# Side-chain substitutions in a minibinder against a JAB domain-containing protein

The site on this JAB domain-containing protein posed a mixed chemical problem. Its helices presented tryptophans and small aliphatic side chains among threonines and charged groups, while nearby strands and loops contributed aromatic rings and polar backbone. A binder had to cover the nonpolar surface without stranding polar groups away from water.

Target sequence: MIEAGVVIDTDGKPIHWHLPPGRSGGSLPDSRELWTIIWENRDRISGFAHTHPWNGDAWPSGTDITTFEAIEAALGRELSWWVVTLDQVALIRRDHDTHGPPYQWGVHKLRANEPEPAWVDRLRELSRGSTP

Starting 75-residue minibinder: QRFRDDPISDELFDRIAEKLKRRIDQVTDPADALYLPFQLAAFRVAYRRGELPDFDDDIDVDDIVDAISRLLRFS

Here is the predicted structure of the unmutated complex.
């Protein structure tokens, strides 16, 4: 089980599947290709999703949060960030509620009655192992 | 040894940030022109979160970029 990522456009469609060398069960490295795709498509990206390849809580790590903040700062705009485990999906966005935490990140875990985005099944598949 | 000491000082952070800005101003490769501004943003974010290592005062810019790229990932 290894991490995988996907860049998602404003219509909810995958632009780019991020499967760099050196990805593992606990790490999804960057690449020059990823940054080129994000920058060149910056006006039509809604966000990025990546997997935590285990069953359980879909929650962003401290490393994830640092990366989310860096990309948003560089683009000058807010994005939707998704964390996908084998059995959960979470949407992470800036939380503008005045009662939010100091770093102002909100986490919404999809409920059982909420449909998963169409790209989730493929992202989980790419995270289960190497493609043939 | 294996564990980091105190966070980077404000003075060293400012010097490193200035070195990276100068590298950005000198870049001629279009790929680096897109990549290095993301690196600087990540550096500032990691600083604010107290996640930067203590660097040598004379650290080379290429080593700075390598260190930042290890921070700029998902996990």
């Amino acid at each position: 089980m290894i991490e995988a990522g996907v860049v998602i456009d404003t219509d909810g469609k995958p632009i780019h599947w991020h499967l760099p060398p050196g990805r593992s069960g606990g790490s999804l490295p960057d690449s020059r290709e990823l940054w080129t795709i994000i920058w060149e498509n910056r006006d039509r990206i809604s966000g990025f999703a990546h997997t935590h390849p285990w069953n359980g809580d879909a929650w962003p790590s401290g490393t994830d949060i640092t990366t989310f903040e860096a990309i948003e700062a560089a683009l000058g705009r807010e994005l939707s960030w998704w964390v996908v485990t084998l059995d959960q999906v979470a949407l992470i966005r800036r939380d503008h509620d005045t009662h939010g935490p100091p770093y102002q990140w909100g986490v919404h875990k999809l409920r059982a009655n909420e449909p998963e985005p169409a790209w989730v099944d493929r992202l989980r598949e790419l995270s289960r192992g190497s493609t043939p | 040894q294996r564990f980091r000491d105190d966070p980077i000082s404000d003075e060293l952070f400012d010097r490193i940030a200035e070195k990276l800005k100068r590298r950005i101003d000198q870049v001629t490769d279009p790929a680096d022109a897109l990549y290095l501004p993301f690196q600087l943003a990540a550096f500032r974010v990691a600083y604010r979160r107290g996640e930067l290592p203590d660097f040598d005062d004379d650290i080379d810019v290429d080593d700075i970029v390598d260190a930042i790229s290890r921070l700029l990932r998902f996990s």

All structures and changes in binding were computed, not measured. Each trial was made from, and compared with, the best design up to that point, called the parent.

## Trial 1: L72I+R73N+F74L

For the L72I+R73N+F74L variant, predicted affinity fell sharply. In the parent's terminal loop, Leu72 rested on target Trp35 and Thr67, Arg73 hydrogen-bonded to target Ser27 and Thr67, and Phe74 occupied a pocket of target Leu28, Phe48, His50, Thr67, Phe68 and Trp81. The variant could not be placed reliably, and no single substitution could be blamed.

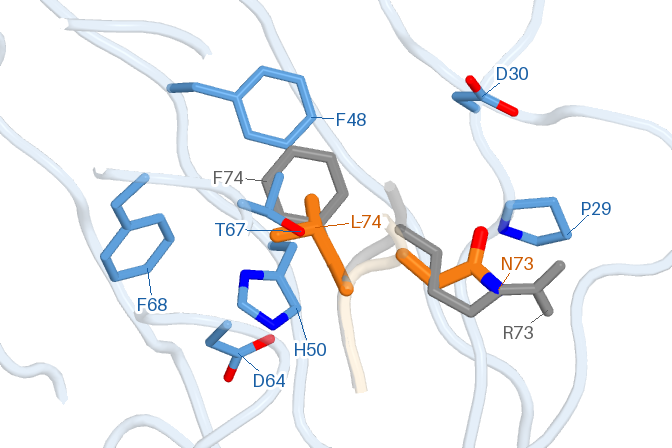
F74L and R73N near target Phe48, His50, Thr67 and Phe68, with old side chains gray, new ones orange and target residues blue. Throughout, dashed lines are the polar contacts of just the one model drawn; some don't hold up in repeat predictions, and the text doesn't count them.

## Trial 2: P37I

Following P37I, the binder was predicted to bind far more tightly, and it became the parent. Neither residue at this helix 2 position touched the target consistently, so contacts did not explain the gain. Replacing proline, which lacks a backbone amide hydrogen, may have stabilized the helix.

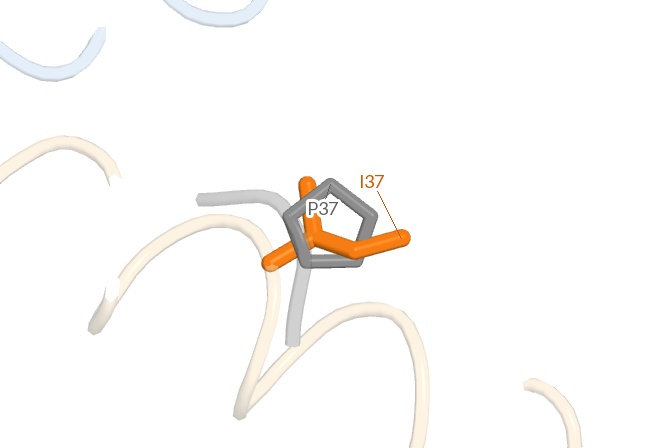
P37I, with no target residue near enough to be drawn.

## Trial 3: D29T+L71F+S75F

The D29T+L71F+S75F variant was predicted to associate far less readily than the parent. Binder Ser75 had hydrogen-bonded to target Ser61 and Asp64, whereas Phe75 entered the pocket that binder Phe74 had filled. The pose shifted, suggesting competition between the rings. Binder position 71 also lost its backbone hydrogen bond to target Thr67, while position 29 still made no lasting contact.

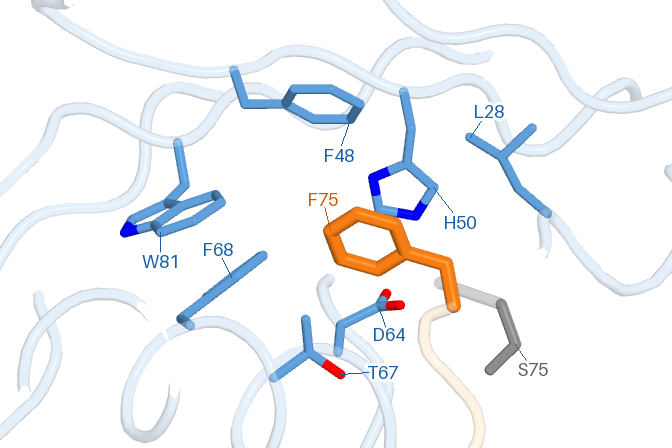
S75F among target Leu28, Phe48, His50, Phe68 and Trp81.

## Trial 4: A31E+A41F

Bearing A31E+A41F in helix 2, the binder was predicted to bind more strongly, and both substitutions were carried forward. Binder Glu31, like the alanine, only grazed target Arg32 and Thr36. Binder Phe41 reached target Ala73 and Ala74 instead of Ala70. The two contributions were not separated.

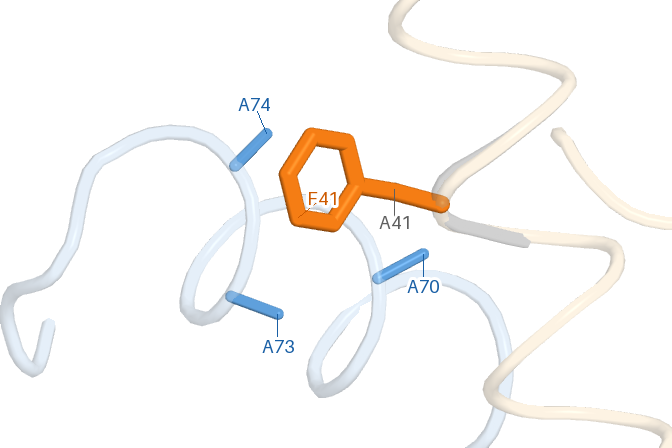
A41F beside target Ala70, Ala73 and Ala74.

## Trial 5: Y35W+F74D

For Y35W+F74D, computed affinity dropped steeply. Binder Trp35 kept the tyrosine's packing against target Arg32 and Trp35 and added a hydrogen bond to target Asp30. Binder Asp74, however, lost the pocket and the backbone pairing with target Leu28, plausibly because burying a carboxylate there was costly.

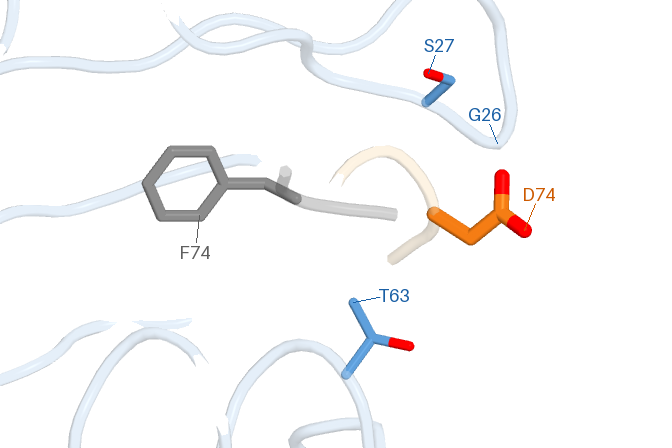
F74D near target Gly26, Ser27 and Thr63, with the old binder superposed on the new pose.

## Trial 6: F38H

Following F38H in helix 2, the binder was expected to bind less tightly. Its histidine retained contact with target Trp35 and Ile71 but not Ala74, and its Leu72 and Arg73 also lost contacts. The smaller, more polar ring probably suited this hydrophobic patch less well.

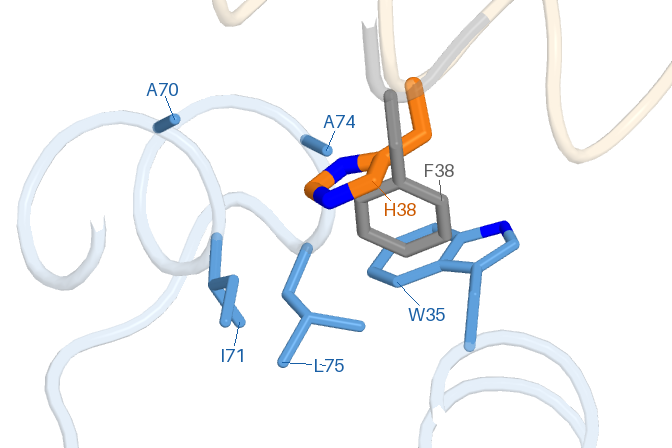
F38H with target Trp35, Ile71, Ala74 and Leu75.

## Trial 7: L71Q

The L71Q variant was modelled as associating less readily than the parent. This helix 3 position kept its backbone hydrogen bond to target Thr67, so the contacts offered no explanation. Leucine may have supported the binder's own fold.

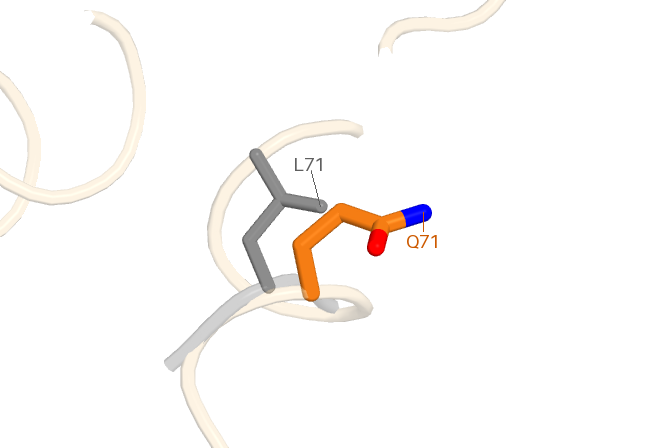
L71Q, with no target residue within drawing distance.

## Trial 8: V45Y

Bearing V45Y in helix 2, the binder was predicted to bind much less strongly. Valine had lain against target Thr66, Glu69 and Ala70. Tyrosine met only Glu69, and binder Arg48 and Arg49 lost their salt bridges to that residue. The ring was probably too bulky for such closely apposed helices.

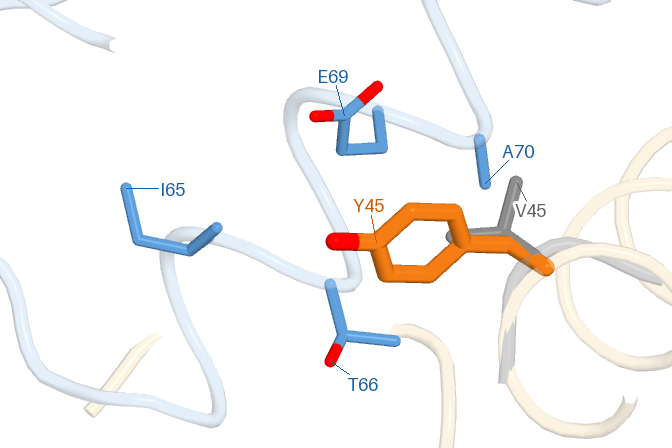
V45Y facing target Ile65, Thr66, Glu69 and Ala70.

## Trial 9: L71V+L72W+F74S

For L71V+L72W+F74S, predicted affinity fell far below the parent's. Binder Trp72 added contacts with target Asp30 and Ala70, but binder Ser74 left the pocket, and binder positions 71, 73 and 75 lost hydrogen bonds. The extra packing apparently could not compensate for a dislodged loop.

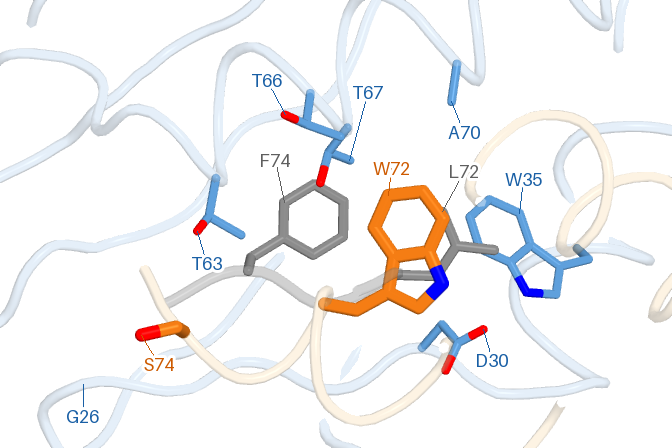
F74S and L72W near target Asp30, Trp35, Thr63 and Thr67, with the old binder superposed on the new pose.

## Trial 10: Y35R+F74N

Following Y35R+F74N, the binder was predicted to bind far less tightly. No dependable pose emerged, leaving the new contacts unknown. Polar side chains had replaced the rings that covered target Trp35 and filled the pocket, and either loss could have mattered.

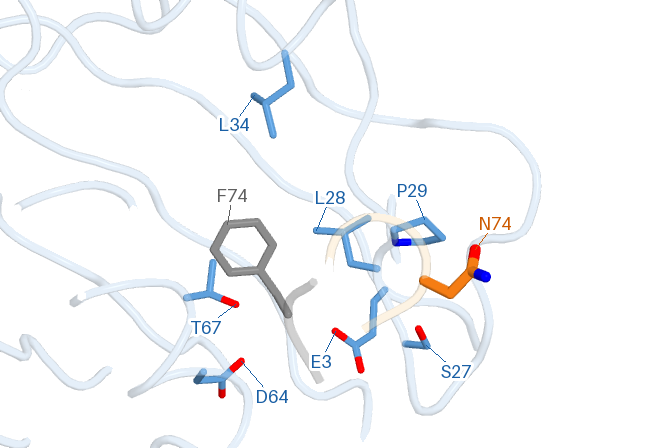
F74N near target Ser27, Leu28, Asp64 and Thr67, with the variant superposed on the parent's pose.

## Trial 11: F41A+A42G+V45A

The F41A+A42G+V45A variant was predicted to associate more readily and became the parent. Binder Ala41 returned from target Ala73 and Ala74 to Ala70. Binder Gly42 only brushed the surface, and Ala45 kept contact with target Glu69 and Ala70, while binder Arg49 gained packing against target Thr66. Together, the smaller residues may have let helix 2 sit more snugly. Binder Phe41 was thus dispensable in this combination.

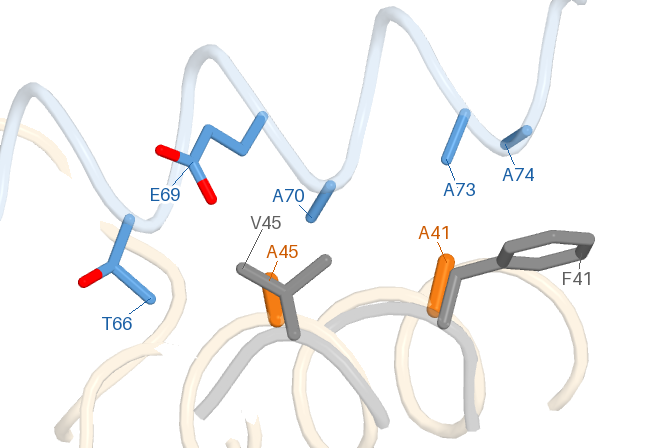
V45A and F41A opposite target Thr66, Glu69, Ala70, Ala73 and Ala74.

## Trial 12: L34Q+R49V+R73H

Bearing L34Q+R49V+R73H, the binder was expected to bind much more weakly. Its Gln34 still touched target Trp39, but its Val49 gave up arginine's hydrogen bond to target Thr66 and salt bridge to target Glu69. Binder His73 lacked the hydrogen bond to target Ser27. These polar losses probably contributed, although none was isolated.

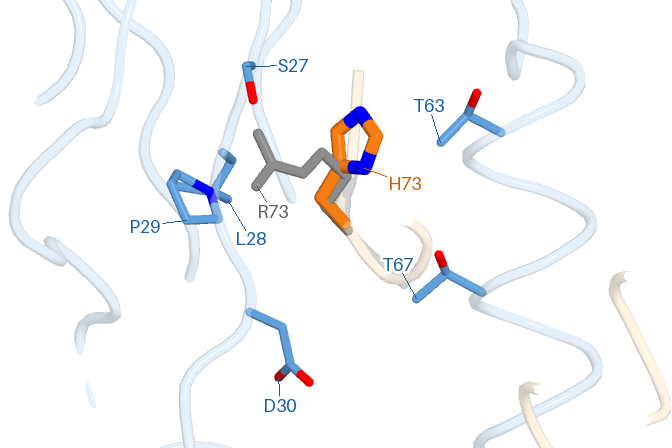
R73H beside target Ser27, Pro29, Thr63 and Thr67.

## Trial 13: L34F

For the L34F variant, modelled affinity fell. Like leucine, phenylalanine at this helix 2 position leaned on target Trp39, and binder Glu31 gained contact with target Thr36. The contacts did not account for the decline, though the rigid ring may have fitted less well.

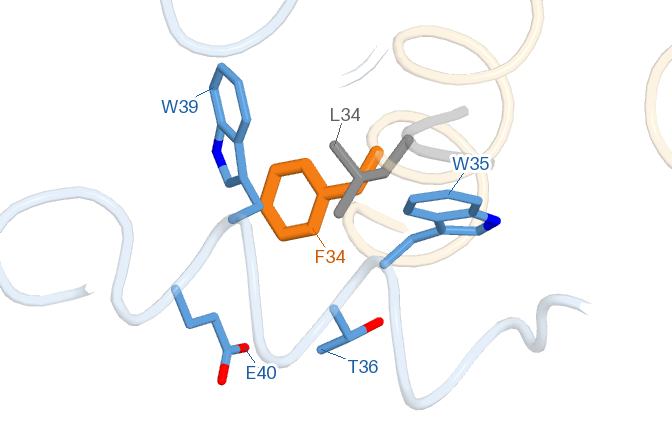
L34F near target Trp35, Thr36, Trp39 and Glu40.

## Trial 14: L34I

Following L34I, the binder was predicted to bind more tightly, and it became the parent. Isoleucine reached target Trp35 as well as Trp39. Binder Glu31, Ile37 and Phe38 gained packing against target Thr36, Trp39 and Ile38, respectively. Because leucine and isoleucine are isomers, the benefit probably came from shape rather than size.

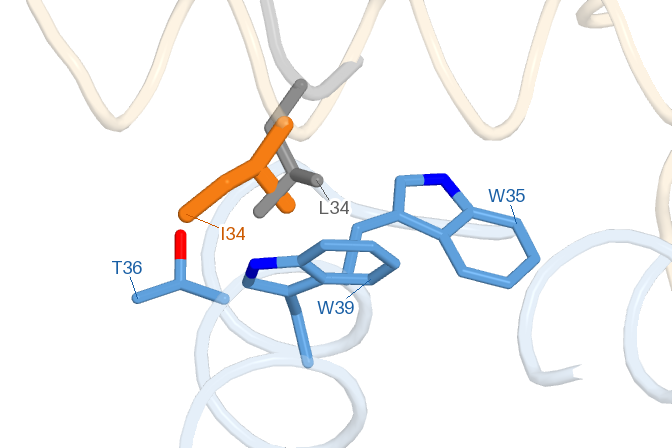
L34I near target Trp35, Thr36 and Trp39.

## Trial 15: D14A+A45V+E51L

The D14A+A45V+E51L variant was predicted to associate about as readily as the parent, which was retained. Binder position 14, in helix 1, lay outside the interface, and Val45 met target Glu69 and Ala70 as alanine had. Leu51, in a binder loop, lost glutamate's hydrogen bond to target Thr66. The effects were either small or offsetting.

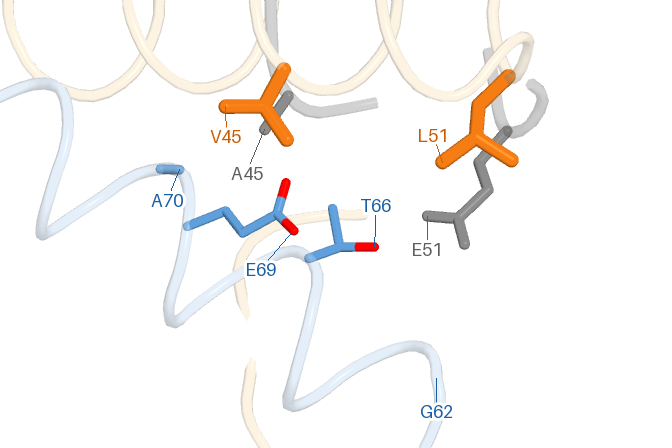
A45V and E51L with target Gly62, Thr66, Glu69 and Ala70.

## Trial 16: I34M

Bearing I34M, the binder was predicted to bind less strongly. Methionine kept contact with target Trp35 and Trp39 and added Thr36, but binder Glu31 and Ile37 lost their packing. The longer, more flexible chain may have unsettled its neighbours.

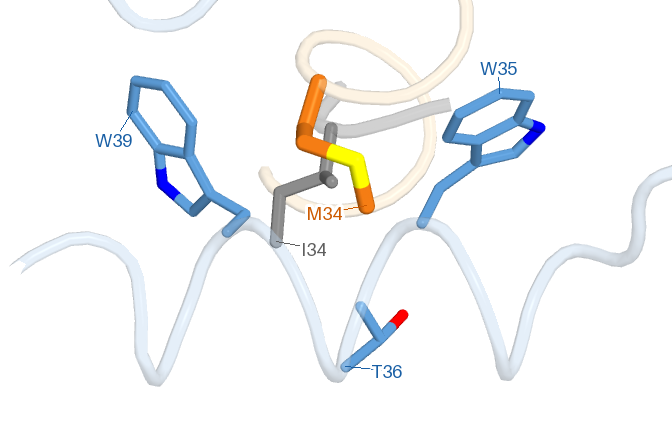
I34M near target Trp35, Thr36 and Trp39.

## Trial 17: E31S+F38N+R49N

For E31S+F38N+R49N, computed affinity fell sharply. Of phenylalanine's broad hydrophobic patch, binder Asn38 retained only target Trp35. Binder Ser31 lost contact with target Thr36, and binder Asn49 hydrogen-bonded to target Thr66 and Glu69 but lacked arginine's packing. Hydrogen bonding apparently did not make up for the combined loss of nonpolar contact.

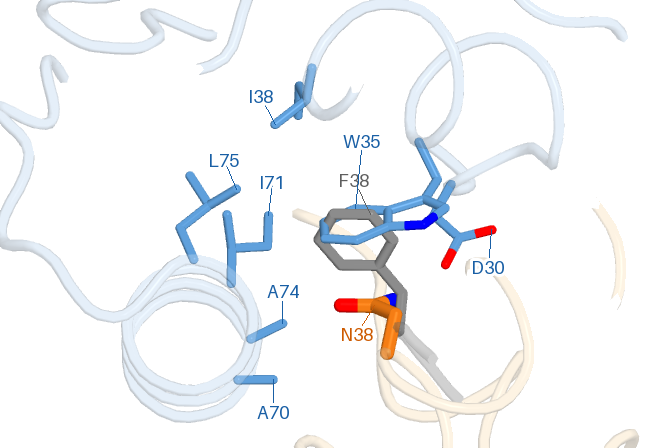
F38N with target Trp35, Ile38, Ile71, Ala74 and Leu75.

## The resulting design: A31E+L34I+P37I+A42G+V45A

The best design arose in trial 14. It was predicted to bind far better than the starting minibinder, and its interface was modelled with confidence.

Final sequence: QRFRDDPISDELFDRIAEKLKRRIDQVTDPEDAIYLIFQLAGFRAAYRRGELPDFDDDIDVDDIVDAISRLLRFS

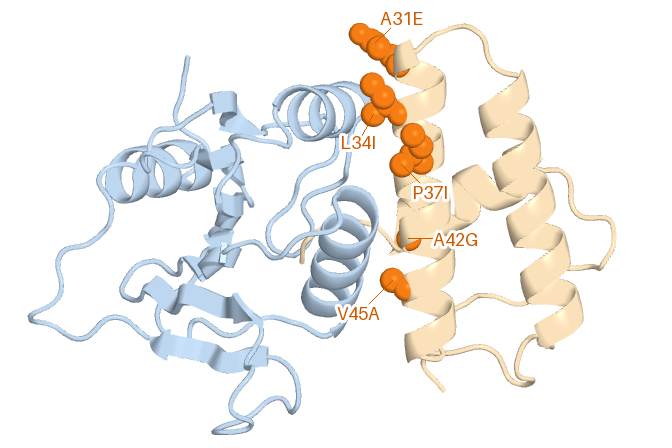
The whole final complex, with the target pale blue, the binder pale orange and side chains differing from the start as orange spheres.

## What the predictions favored

The predictions favored a terminal loop with Phe74 in the target's aromatic pocket and its backbone paired with target Leu28, flanked by nonpolar Leu72 and hydrogen-bonding Arg73 and Ser75 on the binder. Every variant that replaced Phe74 or added phenylalanine at position 75 fared far worse, although each carried other substitutions.

Along binder helix 2, they favored isoleucine over leucine, phenylalanine or methionine at 34, isoleucine over proline at 37, and phenylalanine over polar residues at 38. With binder Tyr35, these covered the region around target Trp35 and Trp39. Small residues at binder positions 41, 42 and 45 together suited the surface around target Ala70. Position 45 tolerated valine, whereas tyrosine was strongly disfavored.

The best design also kept binder Arg49, long enough to pack against target Ile65 while hydrogen-bonding to target Thr66. Finally, leucine was favored over glutamine at binder position 71 despite the same direct contact, suggesting that the binder's own structure also needed preserving.